A single phenylalanine, set on a strand beside a helical surface rich in arginine, distinguishes the binding site examined here. The target is the addiction module toxin RelE from a Parcubacteria group bacterium, possibly one domain of it, and the binder is a 122-residue nanobody. All structures and outcomes come from computer prediction, with no experiment behind them.

Target sequence: MQEWQVEFTGEAENGLAKFGRPIRRRIIDRLDWLAKNFNDATPLPLGGDWKGFFKLRIGNWRALYKIEFQRRIITVHYIDIRDKIYRRRK

Starting nanobody: QVQLQESGGGLVQAGGSLRLSCAASGTIDSFDLMGWYRQAPGKEREFVATILYGISTKYADSVKGRFTISRDNAKNTVYLQMNSLKPEDTAVYYCAVSFGPKMKRVSEVDYWGQGTQVTVSS

Predicted structure:
């Protein structure tokens, strides 16, 4: 079985670019962990205006992602601090 | 000073394979992105593939399914496995690296290699 793969949308890449390198490394290490452990993970779904998204907690930051089970792809759509991320328009 | 040393180019028949390597030296820092661009005679330098750390890859549509990018972060080395080569893949291939997470544009590359020639004959 192939491992799960991580992809980033343009918006997520823009989010990553706002952080300094130590913070980006921490976020990326956590996403790497998620992909490597996804078969044993319990994705945390969001509701309401965010239906269809899942969240990953990284300290004070959040990554919002979607799952493609057939292709085994985790697509990260948004990355920001927890206090700001849910104020974004989809 | 950062130096990028490419290797693995050469002449190959259509349908063949080559493996490019690029080792970065002159810094202890890891790059966020490592990747490959290529330039055919009379054309602009174009994106081929990138890998963000070791977790996220992107490919130009023209190479998807045929090329595979990988990296060894401990060695600061990026690889490009090129299979099912076509004459249209003929180009100088450039190693590219960035401390940032984006290399969509040539201007976002922090360091370039000198290039290695790949020639695919019919």
């Amino acid at each position: 079985m192939q491992e799960w793969q991580v992809e980033f949308t343009g918006e997520a890449e823009n989010g990553l670019a706002k952080f300094g390198r130590p913070i980006r490394r921490r976020i990326i290490d956590r996403l790497d962990w998620l992909a490597k452990n996804f078969n044993d993970a319990t994705p945390l779904p969001l509701g309401g205006d965010w239906k269809g998204f899942f969240k990953l907690r990284i300290g004070n930051w959040r990554a919002l992602y979607k799952i493609e089970f057939q292709r085994r792809i985790i697509t990260v759509h948004y990355i920001d601090i927890r206090d700001k991320i849910y104020r974004r328009r989809k | 000073q950062v130096q990028l040393q490419e290797s693995g180019g050469g002449l190959v028949q259509a349908g063949g394979s080559l493996r490019l390597s690029c080792a970065a030296s002159g810094t202890i820092d890891s790059f966020d992105l490592m990747g490959w661009y290529r330039q055919a005679p009379g054309k602009e330098r174009e994106f081929v593939a990138t890998i963000l750390y070791g977790i996220s890859t992107k490919y130009a549509d023209s190479v998807k399914g045929r090329f595979t990018i990988s990296r060894d972060n401990a060695k600061n080395t990026v690889y490009l496995q090129m299979n099912s080569l076509k004459p249209e893949d003929t180009a100088v291939y450039y190693c590219a690296v960035s401390f940032g997470p984006k290399m969509k544009r040539v201007s976002e590359v922090d360091y370039w290699g000198q290039g290695t020639q790949v020639t695919v004959s019919s």

Residues are numbered sequentially along each chain, without an antibody numbering scheme. Initially, the binder's CDR1 faces target Arg21 and Arg24, CDR2 covers target Phe8 and Ile28, and CDR3 reaches from target Glu13 to Arg24. Each round alters the current lead, meaning the best design so far, and every substitution is in the binder.

## Round 1: positions 52 and 99

In the Leu52Val/Phe99Glu variant, predicted recognition of the target is poorer than in the starting design, which remains the lead. Leu52 in CDR2 rests on target Phe8 and Ile28, while Phe99 in CDR3 lies against target Arg21 and hydrogen bonds through its backbone to Arg24. The variant cannot be placed reliably, but valine may be too short for that hydrophobic patch.

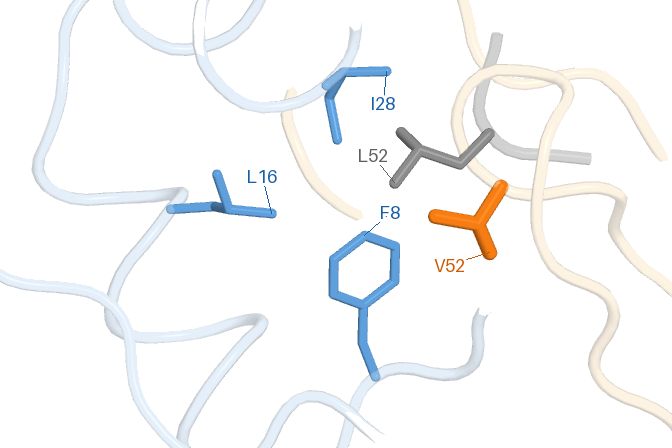
Leu52Val near target Phe8, Leu16 and Ile28, with the old side chain gray, the new one orange and target residues blue. Here and below, any dashes link polar atoms that lie close in one sampled model; the discussion ignores those that don't recur across predictions.

## Round 2: positions 99, 101 and 102

Once Phe99Lys, Pro101Ile and Lys102Asn are in the sequence, affinity is expected to be lower. In the lead, Pro101 fits against target Leu16, Ala17 and Arg24, and Lys102 contacts target Glu13 and Asn14. No dependable complex emerges. Lysine beside the target's arginines could be repelled, and losing proline could loosen CDR3.

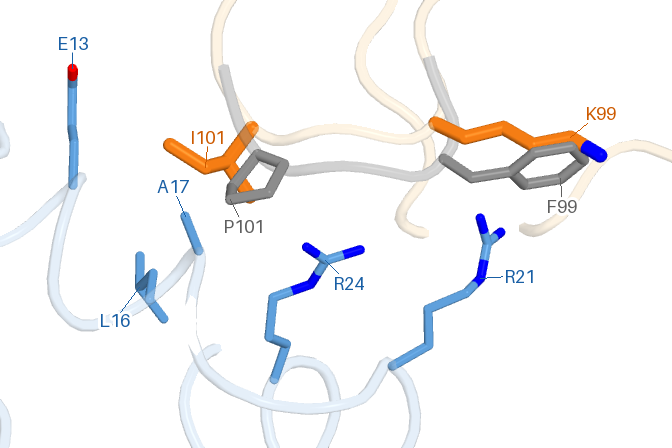
Pro101Ile and Phe99Lys with target Leu16, Ala17, Arg21 and Arg24.

## Round 3: positions 32, 100 and 101

The modelled interaction between the target and the Asp32Asn/Gly100Leu/Pro101Gly variant suffers badly. Binder Asp32, in CDR1, forms salt bridges with target Arg21 and Arg24 that neutral asparagine cannot reproduce. Gly100 only grazes target Arg24, but may give CDR3 a shape unavailable to leucine. With the variant's position uncertain, both explanations are conjecture.

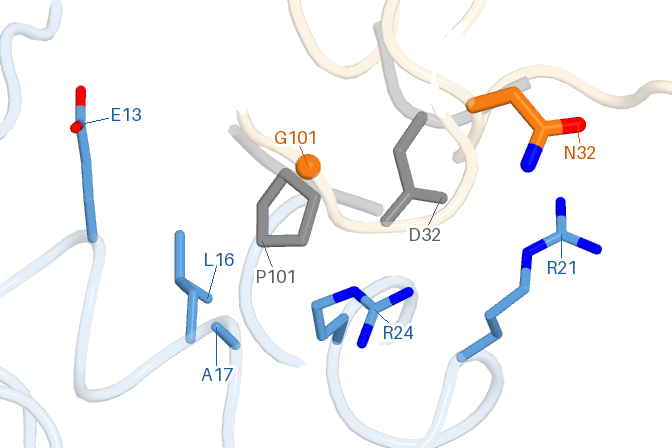
Pro101Gly and Asp32Asn laid onto the earlier design's pose, near target Ala17, Arg21 and Arg24.

## Round 4: positions 101 and 102

With Pro101Phe and Lys102Phe, predicted recognition is far poorer, and the binder finds no convincing orientation. Two bulky rings may be more than the helical surface around target Glu13 and Ala17 can accommodate, and the change also removes a positive charge near that glutamate.

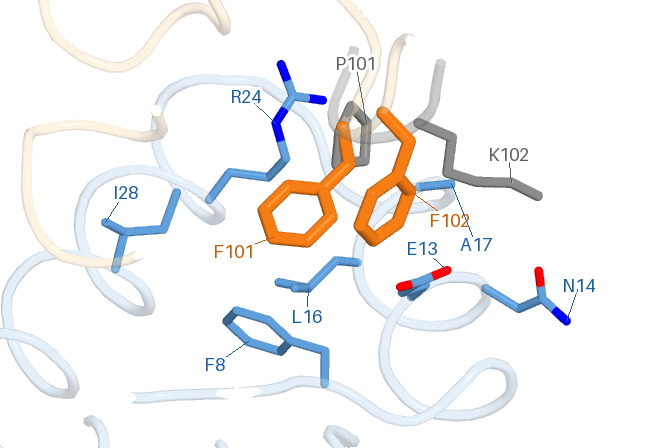
Pro101Phe and Lys102Phe with target Glu13, Asn14, Leu16 and Ala17.

## Round 5: positions 32 and 53

Once Asp32Val and Tyr53Leu are introduced, computed affinity is much lower. Tyr53 in CDR2 lies on target Arg25 and Ile28 in the lead, whereas the variant has no trustworthy binding geometry. As in round 3, removing the acid at binder position 32 plausibly leaves the target's arginines without a partner.

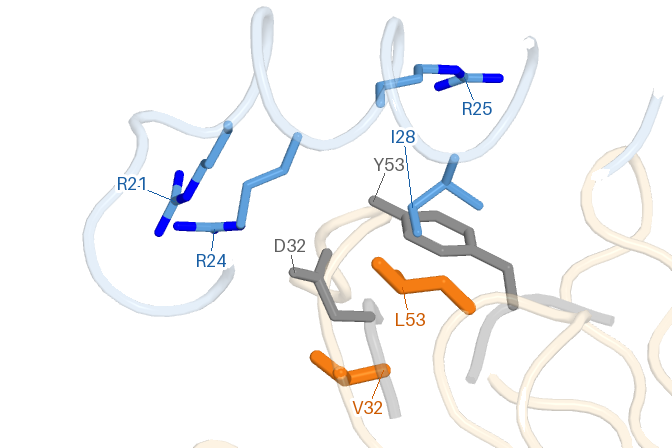
Tyr53Leu and Asp32Val with target Arg21, Arg24, Arg25 and Ile28.

## Round 6: positions 53, 55 and 99

The predicted interaction benefits from Tyr53Gly, Ile55Tyr and Phe99Asn, and all three are carried forward. Where Ile55 touched target Phe8, Ile28 and Asp32, Tyr55 lies along target Asp32, Ala35 and Lys36 and pairs its backbone with that of Val6. Gly53 makes little contact, and Asn99 preserves the contacts of Phe99.

Binder Gly54 also gains a backbone hydrogen bond to target Asp32, Ser56 settles on target Val6, and binder Asp32 meets target Ile28. Removing one ring and adding another may let CDR2 sit closer to the target's strand, although no single substitution can be credited.

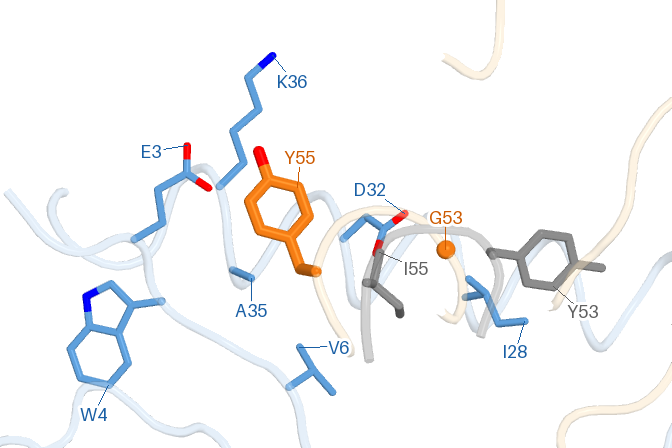
Ile55Tyr and Tyr53Gly with target Val6, Ile28, Asp32, Ala35 and Lys36.

## Round 7: positions 28, 29 and 52

In the Ile28Arg/Asp29Pro/Leu52Ile variant, modelled recognition is far poorer than in the current lead. The two CDR1 positions lose their marginal contacts with target Arg21 and Arg25. Ile52 keeps target Ile28 but loses Phe8, and binder Thr57 no longer hydrogen bonds to target Gln5. Leucine's branching, farther from the backbone, may be what lets it span both hydrophobic residues.

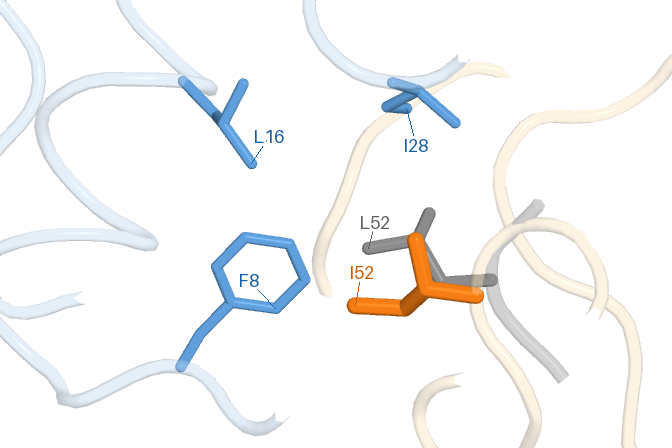
Leu52Ile with target Phe8, Leu16 and Ile28.

## Round 8: positions 55 and 100

Once Tyr55Phe and Gly100Arg are present, affinity is predicted to fall sharply, and no reliable arrangement is found. Phenylalanine keeps the ring that lies on the target's helix but lacks the hydroxyl. Arginine brings bulk and positive charge next to target Arg24, so the loss need not reflect the missing hydroxyl.

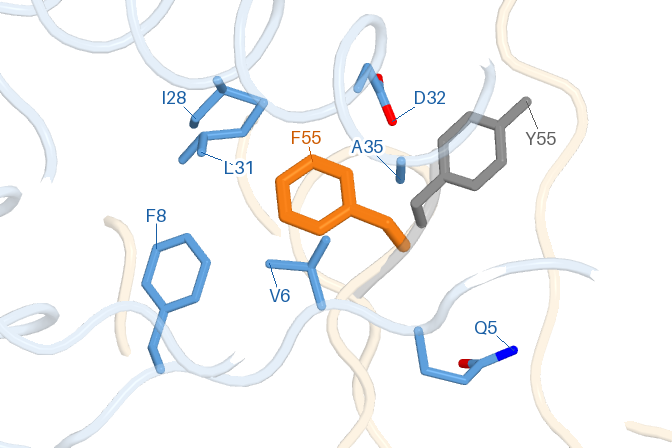
Tyr55Phe with target Val6, Phe8, Asp32 and Ala35.

## Round 9: positions 54 and 104

The computed interaction benefits from Gly54Ser and Lys104Phe, and this variant becomes the current lead. Ser54 retains glycine's backbone hydrogen bond to target Asp32. In CDR3, Lys104 had no lasting contact, whereas Phe104 leans on target Glu13, which binder Lys102 relinquishes. Serine might steady the CDR2 turn, but this modest exchange of contacts does not clearly explain the gain.

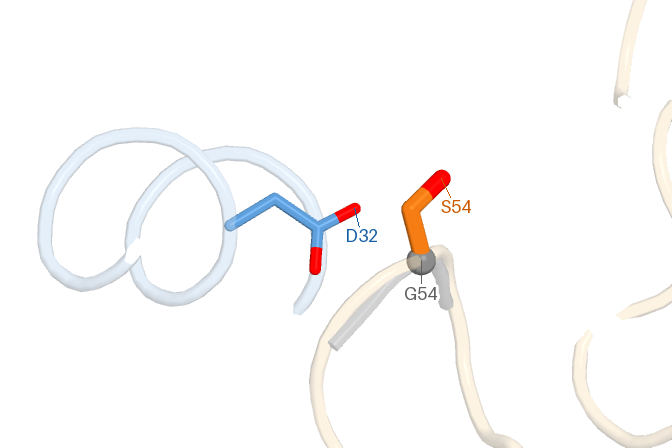
Gly54Ser beside target Asp32.

## Round 10: positions 57 and 103

With Thr57Pro and Met103Leu, predicted recognition is far poorer and the binder's placement is unresolved. Thr57 hydrogen bonds to target Gln5 and pairs backbone to backbone with Val6, while Met103 has no persistent contact. Proline lacks an amide hydrogen and constrains the chain, so it probably disrupts the pairing with the strand.

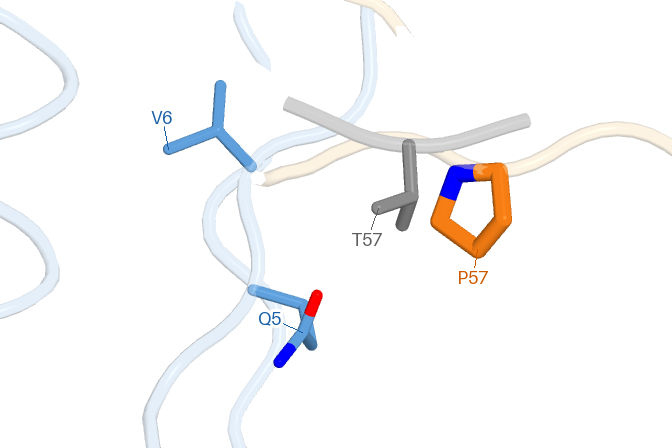
Thr57Pro with target Gln5 and Val6.

## Round 11: positions 53, 55 and 56

Once Gly53Tyr, Tyr55Gln and Ser56Thr are in place, expected affinity is much lower. The binder shifts, with Tyr53 against target Arg25, Gln55 disengaged, and Thr56 leaving target Val6 and Phe8 to brush Asp32 and Lys36. Pro101 gains target Glu13, but the salt bridges from binder Asp32 to target Arg21 and binder Lys58 to target Glu13 disappear, as does Ser54's hydrogen bond. Remodelling CDR2 thus appears to disturb even distant contacts.

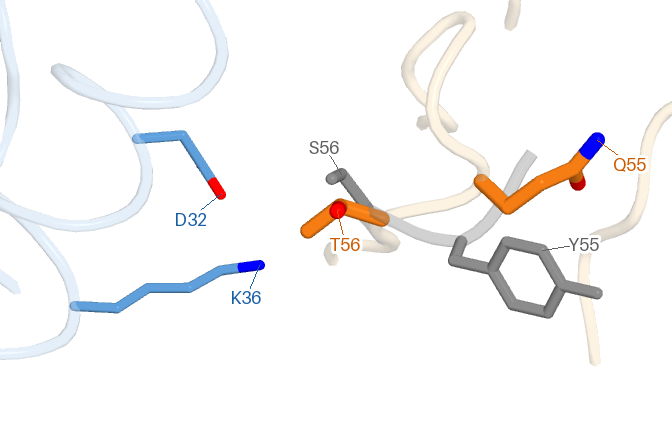
Tyr55Gln and Ser56Thr near target Asp32 and Lys36, with the old binder laid onto the new pose.

## Round 12: positions 54 and 104

The modelled interaction with the Ser54Asp/Phe104Leu variant suffers greatly, leaving no credible complex. The backbone at position 54 hydrogen bonds to target Asp32 in the lead, so an aspartate here would probably set two negative charges together. The effect of shrinking Phe104 beside target Glu13 cannot be separated from this.

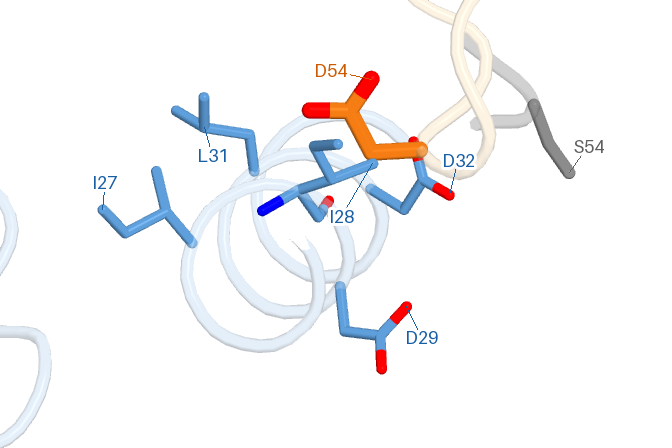
Ser54Asp laid onto the earlier design's pose, near target Ile28 and Asp32.

## Round 13: positions 30 and 55

In the Ser30Asp/Tyr55Ile variant, computed recognition is far poorer. Binder Asp30 keeps the backbone hydrogen bond to target Arg21 and adds a salt bridge to Arg25. Ile55 touches target Val6, Asp32 and Ala35, but loses Lys36 and both of tyrosine's backbone hydrogen bonds, to Val6 and Asp32. Those losses seem to outweigh the added bridge and a new bond from binder Ser56 to the target's Val6 backbone.

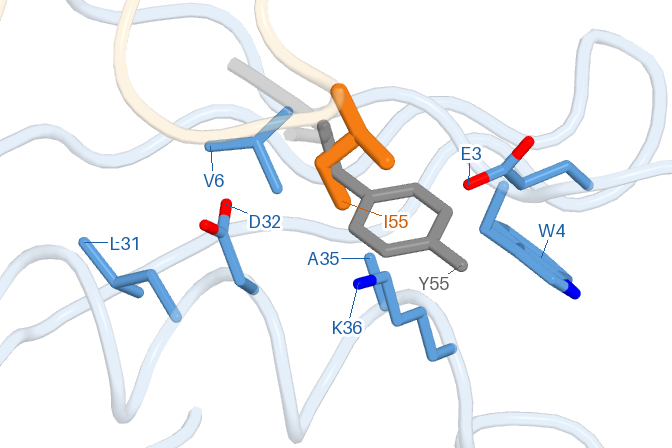
Tyr55Ile with target Val6, Asp32, Ala35 and Lys36.

## Round 14: positions 54 and 100

Once Ser54Asn and Gly100Glu are introduced, predicted affinity drops steeply and the binder has no well-defined position. Asparagine may crowd target Asp32 where serine fits. Glutamate might seem suited to target Arg24, yet like leucine and arginine it accompanies a large loss, suggesting that position 100 needs glycine's size or flexibility.

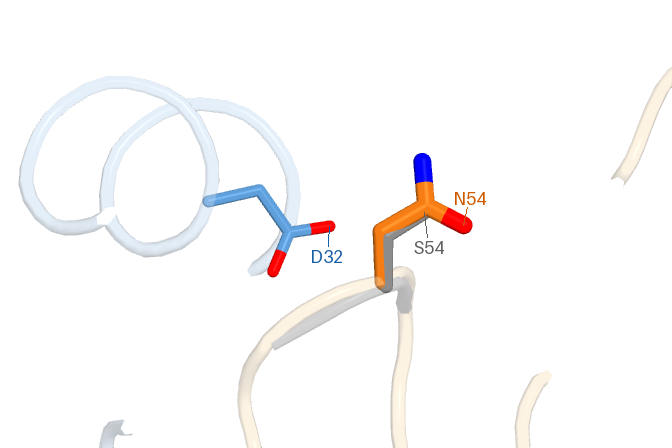
Ser54Asn beside target Asp32.

## Round 15: positions 57 and 102

The predicted interaction benefits from Thr57Arg and Lys102Ser, and both enter the current lead. Arg57 keeps the backbone pairing with target Val6, lies along Gln5 instead of hydrogen bonding to it, and forms a salt bridge with Glu3. Binder Tyr55 now touches target Glu3 too. Ser102 gives up only a faint contact with target Ala17, so the long, basic side chain at 57 is the likelier source of the gain.

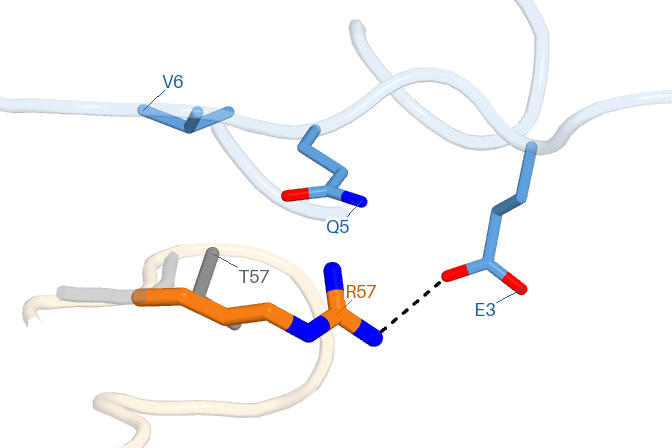
Thr57Arg with target Glu3, Gln5 and Val6.

## Round 16: positions 99 and 101

With Asn99Asp and Pro101Tyr, modelled recognition is far poorer. Asp99 trades asparagine's hydrogen bonds for salt bridges to target Arg21 and Arg24. Tyr101 rests on target Glu13 and Leu16, whereas proline lay on Ala17 and Arg24, and binder Tyr55 loses target Glu3. The charge pairs apparently cannot replace the fit of asparagine and proline.

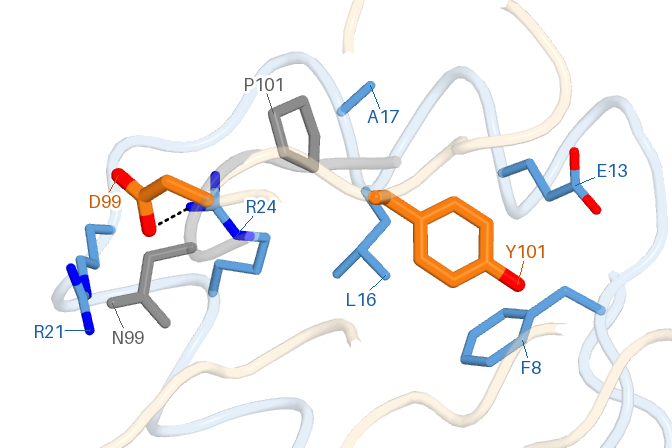
Pro101Tyr and Asn99Asp with target Glu13, Leu16, Ala17, Arg21 and Arg24.

## Round 17: positions 30, 53 and 99

Once Ser30Gly, Gly53Asp and Asn99Glu are in the sequence, computed affinity is much lower, with no dependable binding mode. Ser30 only skims target Arg21 in the lead, but Asn99 hydrogen bonds to it, and a longer glutamate may fit less well. Gly53 sits near target Ile28 and Asp32, a hydrophobic and an acidic neighbour that are both unlikely to suit aspartate.

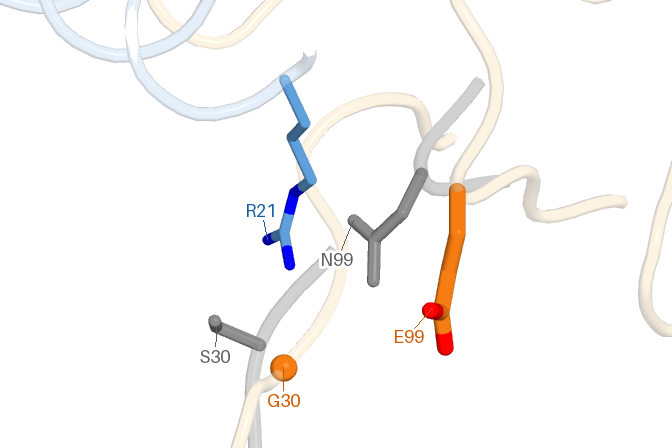
Asn99Glu and Ser30Gly laid onto the earlier design's pose, near target Arg21.

## Round 18: positions 52, 55 and 104

The predicted interaction with the Leu52Ile/Tyr55Lys/Phe104Gln variant suffers severely. Lys55 largely preserves tyrosine's contacts and forms a salt bridge with target Glu3. Gln104 hydrogen bonds to target Glu13 and Asn14, where Phe104 no longer made steady contact, and binder Asp29 and Phe31 engage the target's arginines.

However, Ile52 again loses target Phe8, binder Asp32 loses target Arg25 and Ile28, and Asn99 loses its hydrogen bond to target Arg21. These central contacts may matter more than the added ones.

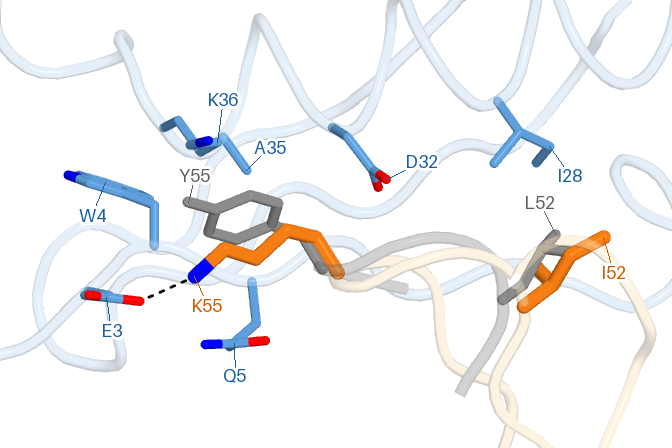
Tyr55Lys and Leu52Ile with target Glu3, Ile28, Asp32, Ala35 and Lys36.

## Round 19: positions 32 and 53

In the Asp32Gln/Gly53Ser variant, predicted recognition is far poorer. Gln32 abandons the salt bridges to target Arg21 and Arg25 and the contact with Ile28. Binder Ser53 and Ser56 now hydrogen bond to target Asp32, and Arg57 to target Gln5. In exchange, Ser54 and Tyr55 lose their backbone bonds to target Asp32, and Ser56 leaves target Val6. The new bonds seem a poor replacement.

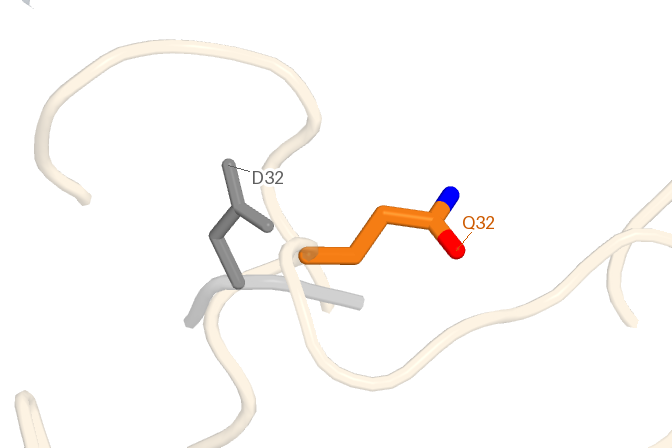
Asp32Gln, with the old binder laid onto the new pose and no target residue close enough to be drawn.

## The final design and what the target favors

The best design is the lead from round 15, carrying Tyr53Gly, Gly54Ser, Ile55Tyr, Thr57Arg, Phe99Asn, Lys102Ser and Lys104Phe. Its interface is modelled with confidence, and its predicted binding is far better than that of the starting nanobody.

Final nanobody: QVQLQESGGGLVQAGGSLRLSCAASGTIDSFDLMGWYRQAPGKEREFVATILGSYSRKYADSVKGRFTISRDNAKNTVYLQMNSLKPEDTAVYYCAVSNGPSMFRVSEVDYWGQGTQVTVSS

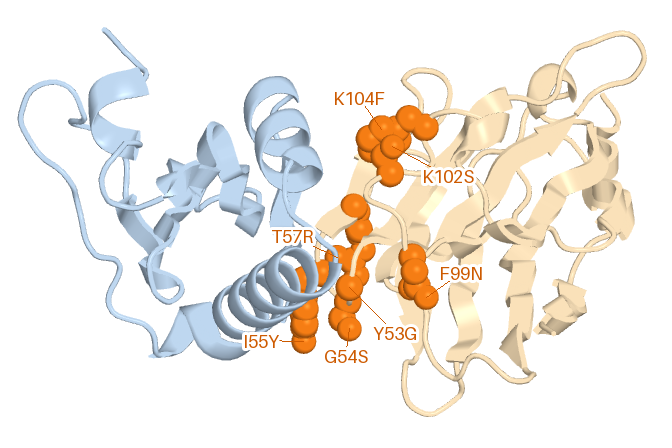
The final complex, with the target pale blue, the binder pale orange and side chains that differ from the start as orange spheres.

Because substitutions always came in groups, preferences at individual positions are inferences. The predictions favor a CDR2 whose backbone pairs with target Val6 at binder positions 55 and 57 and bonds to target Asp32 at 54 and 55. Its preferred side chains are leucine at 52 for target Phe8 and Ile28, glycine at 53, small serines at 54 and 56, and tyrosine at 55 along the helix. Basic residues at 57 and 58 meet target Glu3 and Glu13.

Opposite the target's arginines, the predictions favor aspartate at binder position 32, asparagine at 99, and a compact Gly100 and Pro101 against target Ala17 and Arg24. Binder positions 102 to 104 make no steady contact in the final model.

The predictions disfavor a neutral residue at binder position 32, valine or isoleucine at 52, acids at 53 or 54, proline at 57, and replacement of Tyr55, Gly100 or Pro101. Extra salt bridges appear worthwhile when the existing backbone bonds and hydrophobic contacts survive, and a poor bargain when those are lost.